User: The target is an isochorismatase family protein from an Acidobacteriota bacterium.

Target sequence: MKHPSILNPRRAALAVIDMQEAFRPMIEGFADYAQRIAVLVQACRTLNVPILVTEQYPKGLGHTVAEIAAHLPEDLTPLEKLTFSACGVQEFDTQLRERHAEQVIVCGIEAHICVSQTVHDLLRLGYQVQLASDAIAARLPQNRDVALQKMTSHGAVMSSVEMAVFELCGAAGTDEFKQIQRLVKELR

Starting binder: DDAEIEALRKMLKAYLDLRREAEEAEEDDDDDDADDLEEEVREFGEWLGMYLSTFSDEILERVRQ

In silico complex, binder last:
Amino acid sequence: MKHPSILNPRRAALAVIDMQEAFRPMIEGFADYAQRIAVLVQACRTLNVPILVTEQYPKGLGHTVAEIAAHLPEDLTPLEKLTFSACGVQEFDTQLRERHAEQVIVCGIEAHICVSQTVHDLLRLGYQVQLASDAIAARLPQNRDVALQKMTSHGAVMSSVEMAVFELCGAAGTDEFKQIQRLVKELR
Amino acid sequence: DDAEIEALRKMLKAYLDLRREAEEAEEDDDDDDADDLEEEVREFGEWLGMYLSTFSDEILERVRQ
């Protein structure tokens, strides 16, 4: 029996927030963030953890970047939004409940806008939120730092891609662990 | 920076193209398409206005050039 703050693949979900082409030039190191999110997505698929993806008005701002989209389930349809919080789209919470999610791993952009407001809404709705902090970015780095501090002070659990992935995996010596090891090496 | 300016110009162009499309649908007397496009113009315009307000006046002036 694991501590409640350890991720459980049967009760977790991944939320990827607004990783769209229009924002690529706005974020320093965007390619590195996209790569870390791609690893997280692939790990979630290997471990059968459901994935939700949001896009801010994709008709005008483009779609989720190819580095990430290439690894998403073929039948996944990103949830389009015009609100800052993903919870402004009723389908977001509906899909979490249908998949029996109790823990939501959050990554994406921007830390202090869509990410922070989504996290605060999820906390208010009773979810445990895990911040993949090395996969959460903002245009100005100080806004990322403040956002992480605010979210954790209100109950979000600070984490990282590697930490989240190994918690979801849970044990060495399995075929899943070998696949996870290969994915984590891409973080180097 | 120049990459930021060009990305903002592309967002603004997308908004202006949407407005032009909505104006054309109105002129063609296609009420269903015109109403849908006007709603998109309003919603994207509001989002874009809020997003642009997060940038300095210097950057916004360069975007308008």
């Amino acid at each position: 029996m694991k501590h409640p703050s350890i991720l459980n693949p049967r009760r977790a979900a991944l939320a990827v927030i607004d990783m769209q082409e229009a924002f690529r030039p706005m974020i320093e190191g965007f390619a590195d963030y996209a790569q870390r999110i791609a690893v997280l997505v692939q790990a979630c698929r290997t471990l059968n953890v459901p994935i939700l993806v949001t896009e801010q008005y994709p008709k005008g701002l483009g779609h989720t970047v190819a580095e990430i989209a290439a690894h998403l389930p073929e039948d996944l349809t990103p949830l389009e939004k015009l609100t800052f919080s993903a919870c402004g789209v009723q389908e977001f919470d509906t899909q979490l409940r249908e998949r029996h999610a109790e823990q939501v791993i959050v990554c994406g952009i921007e830390a202090h806008i869509c990410v922070s407001q989504t996290v605060h809404d999820l906390l208010r709705l009773g979810y445990q939120v895990q911040l993949a902090s090395d996969a959460i970015a903002a245009r100005l780095p100080q806004n990322r730092d403040v956002a992480l501090q605010k979210m954790t002070s209100h109950g979000a659990v600070m984490s990282s891609v590697e930490m989240a992935v190994f918690e979801l995996c849970g044990a060495a010596g399995t075929d899943e662990f070998k696949q996870i090891q290969r994915l984590v090496k891409e973080l180097r | 920076d120049d990459a930021e300016i060009e990305a903002l110009r592309k967002m603004l162009k997308a908004y202006l193209d949407l407005r032009r499309e909505a104006e054309e649908a109105e002129e063609d007397d296609d009420d269903d398409d015109a109403d849908d496009l006007e709603e998109e113009v309003r919603e994207f315009g509001e989002w874009l206005g809020m997003y642009l307000s997060t940038f300095s006046d210097e950057i916004l002036e360069r975007v308008r050039q």

Expert: Structures and outcomes here are computed, not measured: binding changes reflect how a prediction model rates each variant's interface.

User: How does L18A+E40Y+E43R+F55L fare?

Expert: Binder Leu18 and Glu40 meet target Tyr57, the glutamate through a hydrogen bond. Binder Glu43 rests on target Leu82, and binder Phe55 on target Met26 and Arg139. The mutant badly underperforms the start in silico. It has no reliable bound pose, so contacts cannot single out a cause.

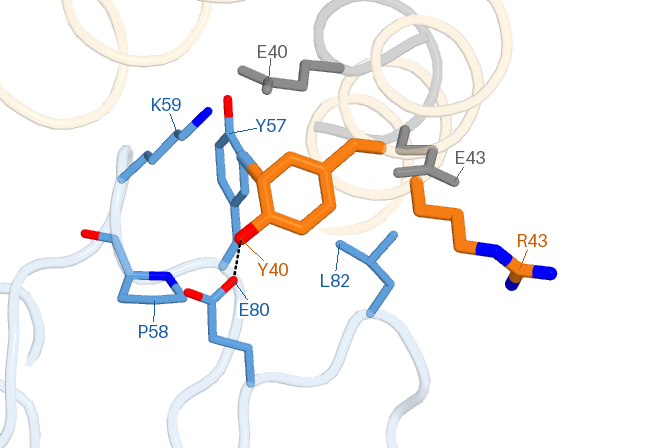
E40Y and E43R near target Tyr57, Lys59 and Leu82, with old side chains gray, new ones orange and target residues blue. Each close-up shows one of several predicted models, with close polar atoms joined by dashes; some don't hold up in repeat predictions, and the text doesn't count them.

User: What about E4D?

Expert: Binder Glu4, in the first helix, lies against target Met26. This mutant is inferior to the start by the score. Aspartate only grazes target Pro25 and Met26, probably because it is a carbon shorter, although binder Ala7 now meets that methionine.

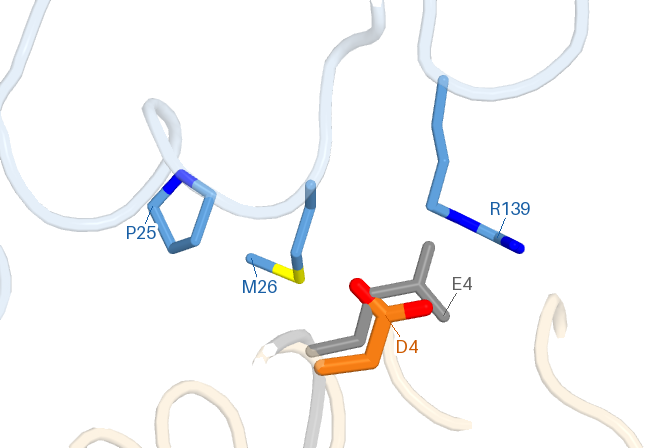
E4D beside target Pro25 and Met26.

User: And D2E+E4M+A7T+Y51V?

Expert: Binder Asp2 has no stable contact, Glu4 meets target Met26, Ala7 brushes target Ala22, Pro25 and Met26, and Tyr51 sits on target Phe23. The combination underperforms in silico, so the start stays. Without a dependable pose, the loss cannot be traced to any one swap.

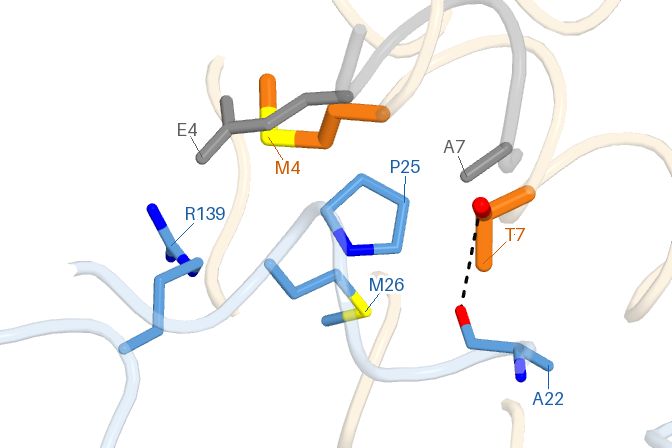
A7T and E4M near target Ala22, Pro25 and Met26.

User: What does A14V do?

Expert: Binder Ala14, in the first helix, sits against target Gly60. The score is essentially unchanged, and alanine stays. Valine keeps that contact and binder Met50 gains one with target Ile113, so the extra bulk seems merely tolerated.

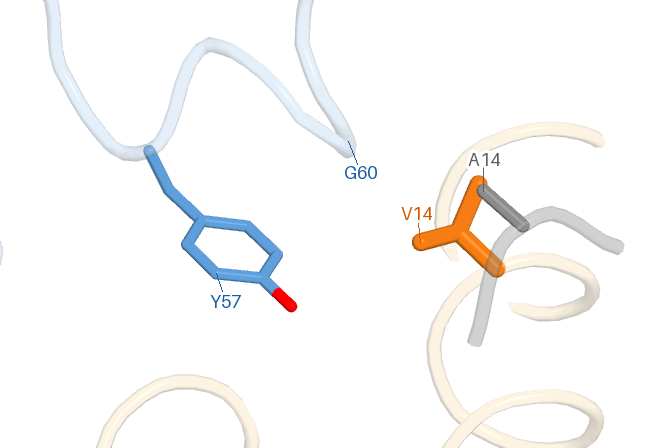
A14V beside target Tyr57 and Gly60.

User: How about L18V?

Expert: Binder Leu18, also in the first helix, leans on target Tyr57. The mutant outperforms the start in silico and becomes the best design so far. Valine only skims target Tyr57 and Lys59, while binder Glu40 now packs against that tyrosine and binder Met50 against target Ile113. A smaller side chain may let the second helix settle closer.

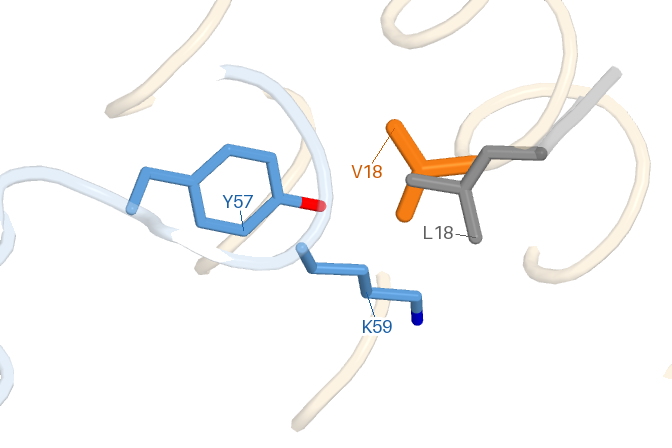
L18V beside target Tyr57 and Lys59.

User: What if E4M is added?

Expert: Binder Glu4 rests on target Met26. By the score, the mutant is superior, so E4M joins L18V. Methionine keeps the same partner, and its long, uncharged chain probably suits that nonpolar neighbor better than a carboxylate does. Its earlier appearance in a losing group said little about its own worth.

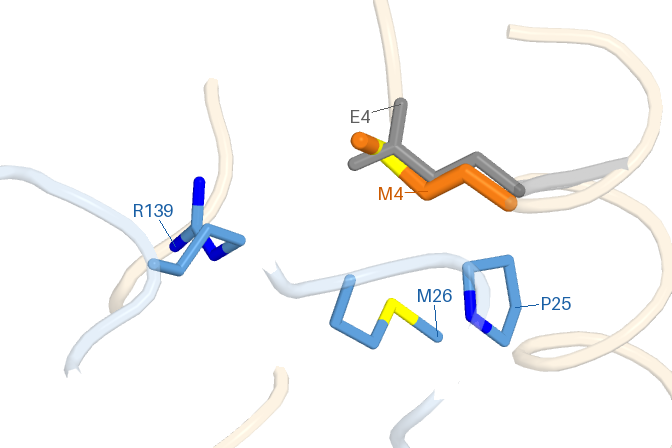
E4M near target Pro25, Met26 and Arg139.

User: What happens with T54S?

Expert: Binder Thr54, ending the second helix, hydrogen-bonds to target Arg139, partly through backbone. The mutant ties with the best design so far in silico and is not kept. Serine preserves the bonding, suggesting that threonine's methyl group is dispensable.

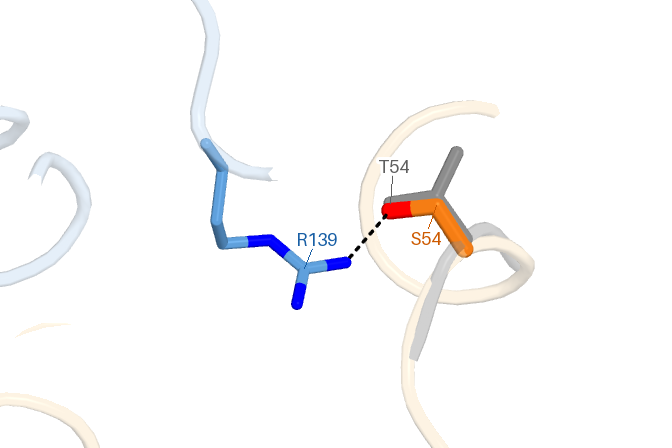
T54S beside target Arg139.

User: And A3E?

Expert: Binder Ala3, early in the first helix, just brushes target Pro25. The score holds about level, so the swap is set aside. Glutamate makes the same glancing contact, probably too peripheral to matter.

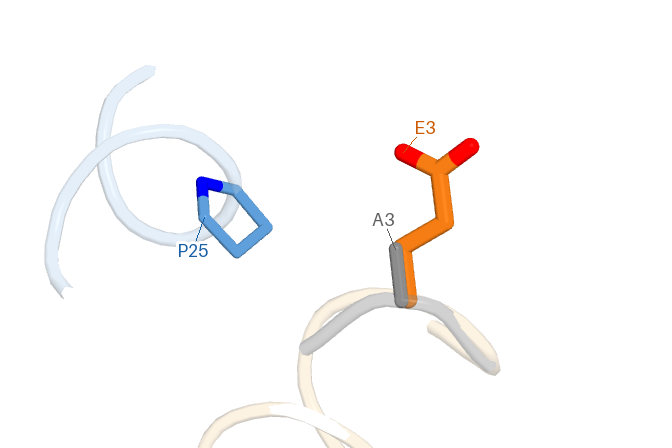
A3E beside target Pro25.

User: What comes of E40A?

Expert: Binder Glu40, in the second helix, lies against and hydrogen-bonds to target Tyr57, and forms a salt bridge with target Lys59. The mutant is far inferior by the score, with no trustworthy pose. Alanine offers neither the charge nor the side-chain hydrogen bond, so this single swap likely removes a polar anchor.

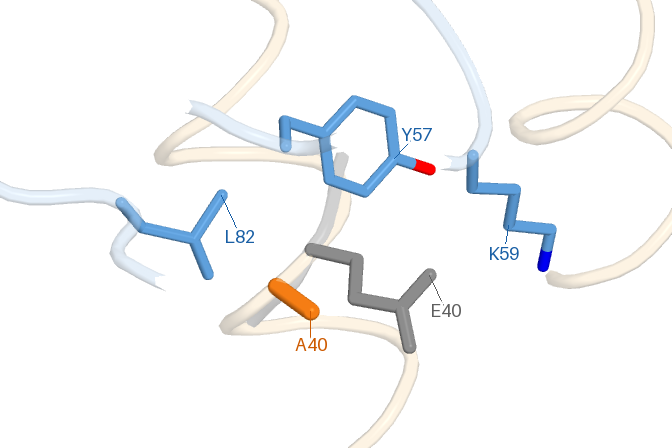
E40A, laid onto the earlier design's pose, near target Tyr57 and Lys59.

User: How does L8Q+F44W+Y51F+F55Y do?

Expert: Binder Leu8 and Phe55 both contact target Met26, the latter also target Arg139. Binder Phe44 meets target Tyr57 and Leu61, and binder Tyr51 target Phe23. In silico, the mutant greatly underperforms the best design so far and cannot be placed confidently. Added polarity around the methionine or crowding by tryptophan could contribute, but neither is isolated.

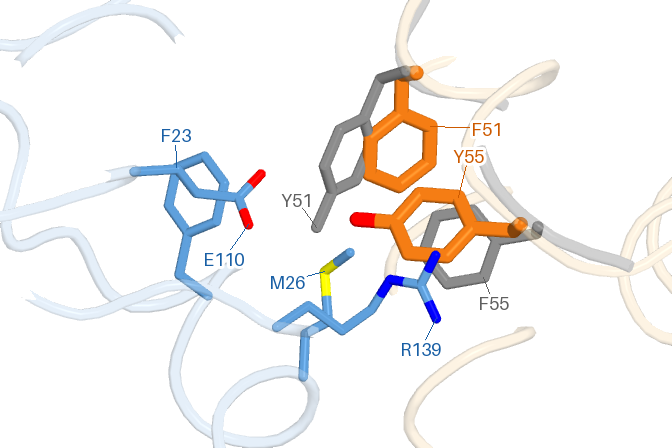
F55Y and Y51F near target Phe23, Met26 and Arg139.

User: What about A3E+A7T+L16R+T54S?

Expert: Binder Ala3 grazes target Pro25, and binder Ala7 grazes target Ala22, Pro25 and Met26. Binder Leu16 has no lasting contact, while Thr54 bonds to target Arg139. This mutant outperforms the best design so far in silico, and all four swaps carry forward.

Binder Thr7 now packs against the residues alanine only grazed, while the other swaps leave their own contacts unchanged. Binder Phe44 gains target Gly60, and binder Met11 loses target Phe23. Since A3E and T54S are neutral alone, threonine filling a gap is a plausible explanation, but its effect is not separated from L16R or the combination.

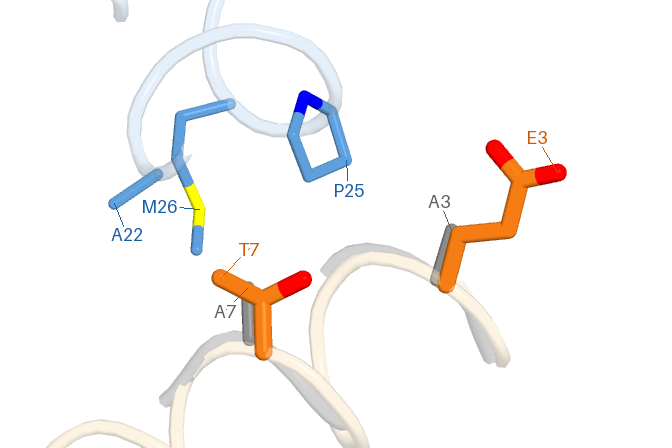
A7T and A3E near target Ala22, Pro25 and Met26.

User: What does W47Y do?

Expert: Binder Trp47, in the second helix, spans target Phe23, Gln56, Leu61 and Phe84. The mutant is comparable by the score, and tryptophan stays. Tyrosine keeps all but target Phe23, and binder Glu21 loses its salt bridge to target Lys59. The smaller ring apparently covers enough of this largely nonpolar patch.

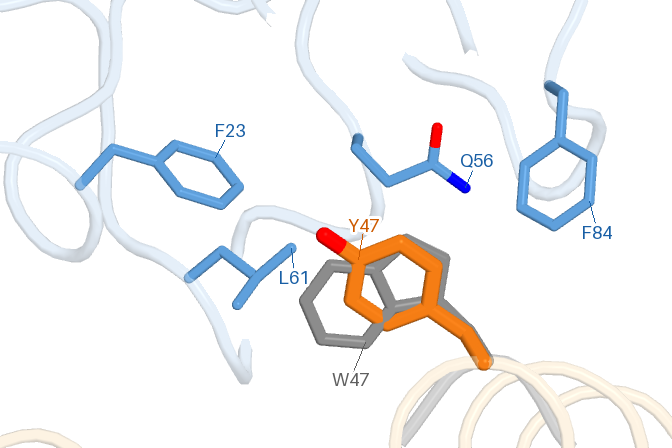
W47Y among target Phe23, Gln56, Leu61 and Phe84.

User: And R64F?

Expert: Binder Arg64, in the third helix, makes no consistent target contact. Little changes in silico, so the swap is dropped. Phenylalanine finds no partner either, presumably being too far from the interface.

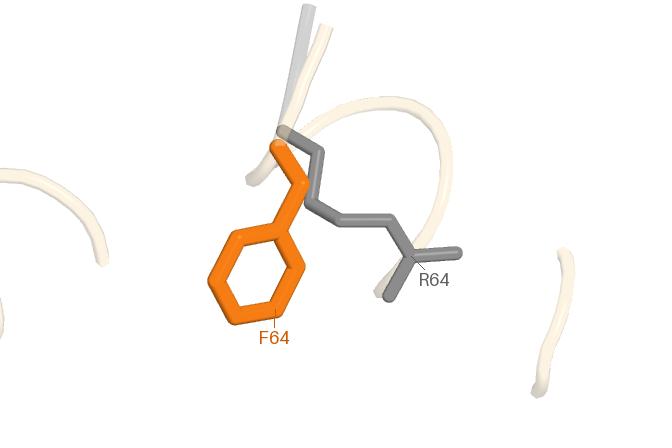
R64F, with no target residue near enough to draw.

User: How about E3S+A14G+L37M+F44Y?

Expert: Binder Glu3 and Leu37 lightly touch target Pro25 and Lys59, respectively. Binder Ala14 meets target Gly60, and binder Phe44 covers target Tyr57, Gly60 and Leu61. By the score, this mutant is greatly inferior.

Binder Ser3 still grazes the proline, but Gly14 and Met37 lose steady contact, and Tyr44 retains only target Tyr57. Glycine may loosen the helix, and tyrosine's hydroxyl may fit poorly in a nonpolar site, though their effects cannot be separated.

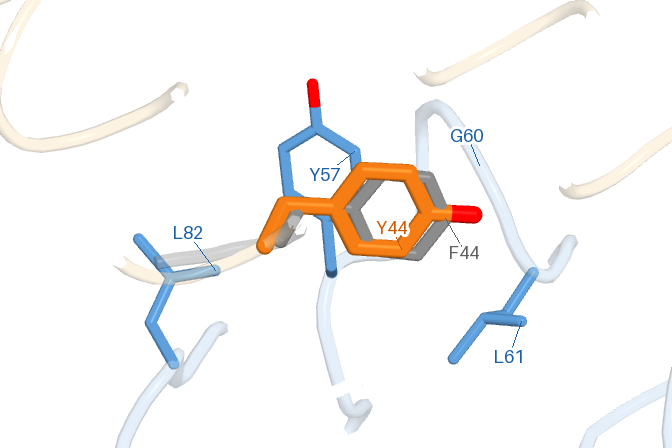
F44Y near target Tyr57, Gly60 and Leu61.

User: What happens with L8D+V18L+F44W+F55Y?

Expert: Binder Leu8 meets target Met26, and Val18 skims target Tyr57. Binder Phe44 covers target Tyr57, Gly60 and Leu61, and binder Phe55 touches target Met26 and Arg139. The mutant underperforms heavily in silico, and no credible pose emerges. Placing a charge against methionine may be costly, but the group also undoes L18V and shares F44W+F55Y with an earlier large loss.

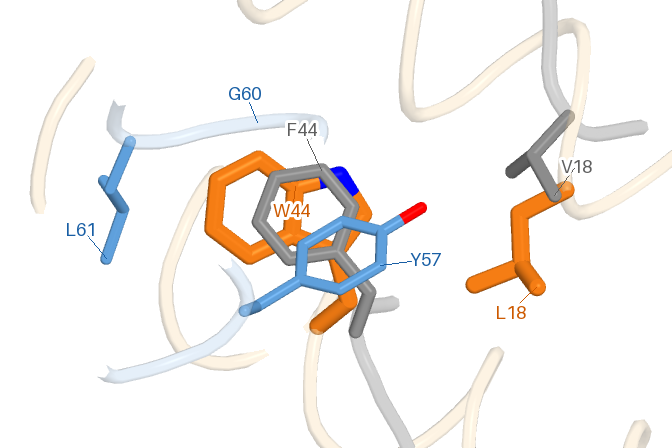
F44W and V18L near target Tyr57, Gly60 and Leu61.

User: And E43L+W47F+Y51M+R64F?

Expert: Binder Glu43 meets target Leu82, and Trp47 spans target Phe23, Gln56, Leu61 and Phe84. Binder Tyr51 also touches target Phe23, while Arg64 has no steady partner. Against the best design so far, the mutant is far inferior by the score.

Binder Leu43 keeps its partner, Phe47 loses target Phe23, Met51 reaches target Phe23, Met26 and Arg139, and Phe64 stays unengaged. Binder Glu3 gains packing with target Pro25, but binder Met4, Glu21 and Phe44 lose their interactions with target Met26, Lys59 and Leu61, respectively. Replacing both aromatics may shift the whole interface, though no swap is isolated.

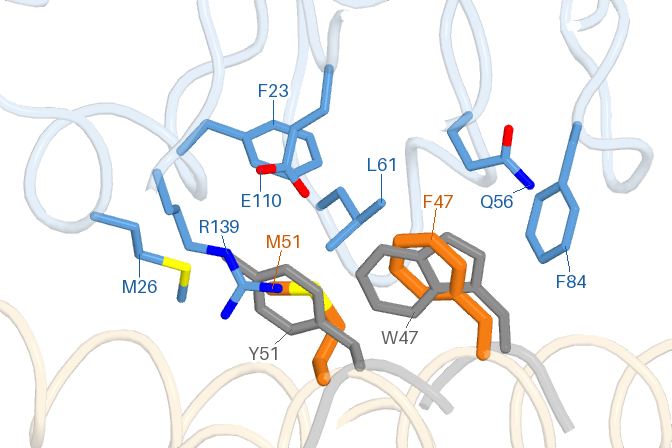
W47F and Y51M near target Phe23, Met26, Leu61 and Phe84.

User: What comes of S54N?

Expert: Binder Ser54 hydrogen-bonds to target Arg139. In silico, the mutant underperforms. Asparagine keeps only the backbone bond, and binder Phe44 loses target Gly60. The hydroxyl shared by serine and threonine probably meets the arginine better than a longer amide can.

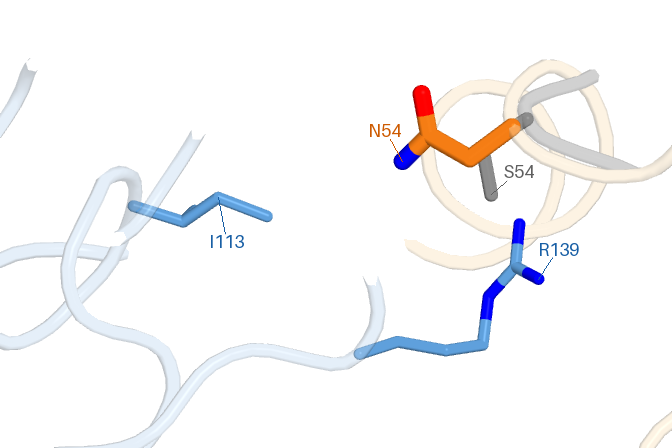
S54N near target Ile113 and Arg139.

User: How does L8A fare?

Expert: Binder Leu8, in the first helix, presses against target Met26. The mutant is inferior by a wide margin in the score. Alanine scarcely reaches the methionine, and although binder Tyr51 now contacts it, that apparently cannot replace leucine's nonpolar bulk.

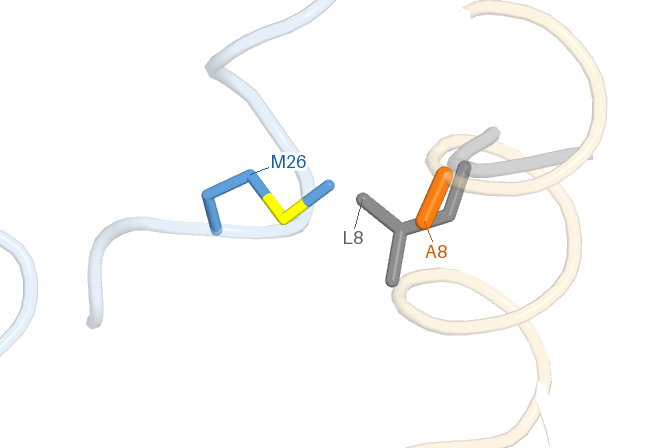
L8A beside target Met26.

User: Which design is best overall?

Expert: The one carrying A3E+E4M+A7T+L16R+L18V+T54S. It far outperforms the start in silico, and its interface is confidently predicted.

Final sequence: DDEMIETLRKMLKAYRDVRREAEEAEEDDDDDDADDLEEEVREFGEWLGMYLSSFSDEILERVRQ

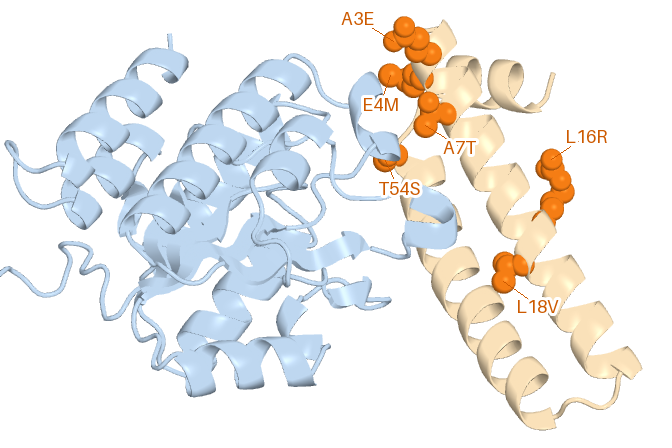
The final complex, with the target pale blue, the binder pale orange and side chains that differ from the start as orange spheres.

User: What does this target want from a binder?

Expert: The predictions favor nonpolar bulk around target Met26, from binder Leu8 and Met4, with Thr7 and Phe55 alongside. They also favor two polar anchors: binder Glu40 against target Tyr57 and Lys59, and serine or threonine at binder position 54 against target Arg139. At binder position 18, valine is preferred to leucine.

Binder aromatics cover the surface between these sites: Phe44 on target Tyr57, Gly60 and Leu61, tryptophan or tyrosine at 47 on target Leu61 and Phe84, and Tyr51 on target Phe23.

For predicted binding, avoid shortening binder residues 4 or 8, removing the carboxylate at 40, or putting asparagine at 54. Changes at 44, 51 and 55 also warrant caution, although they appear only within losing groups, so their individual costs remain unknown.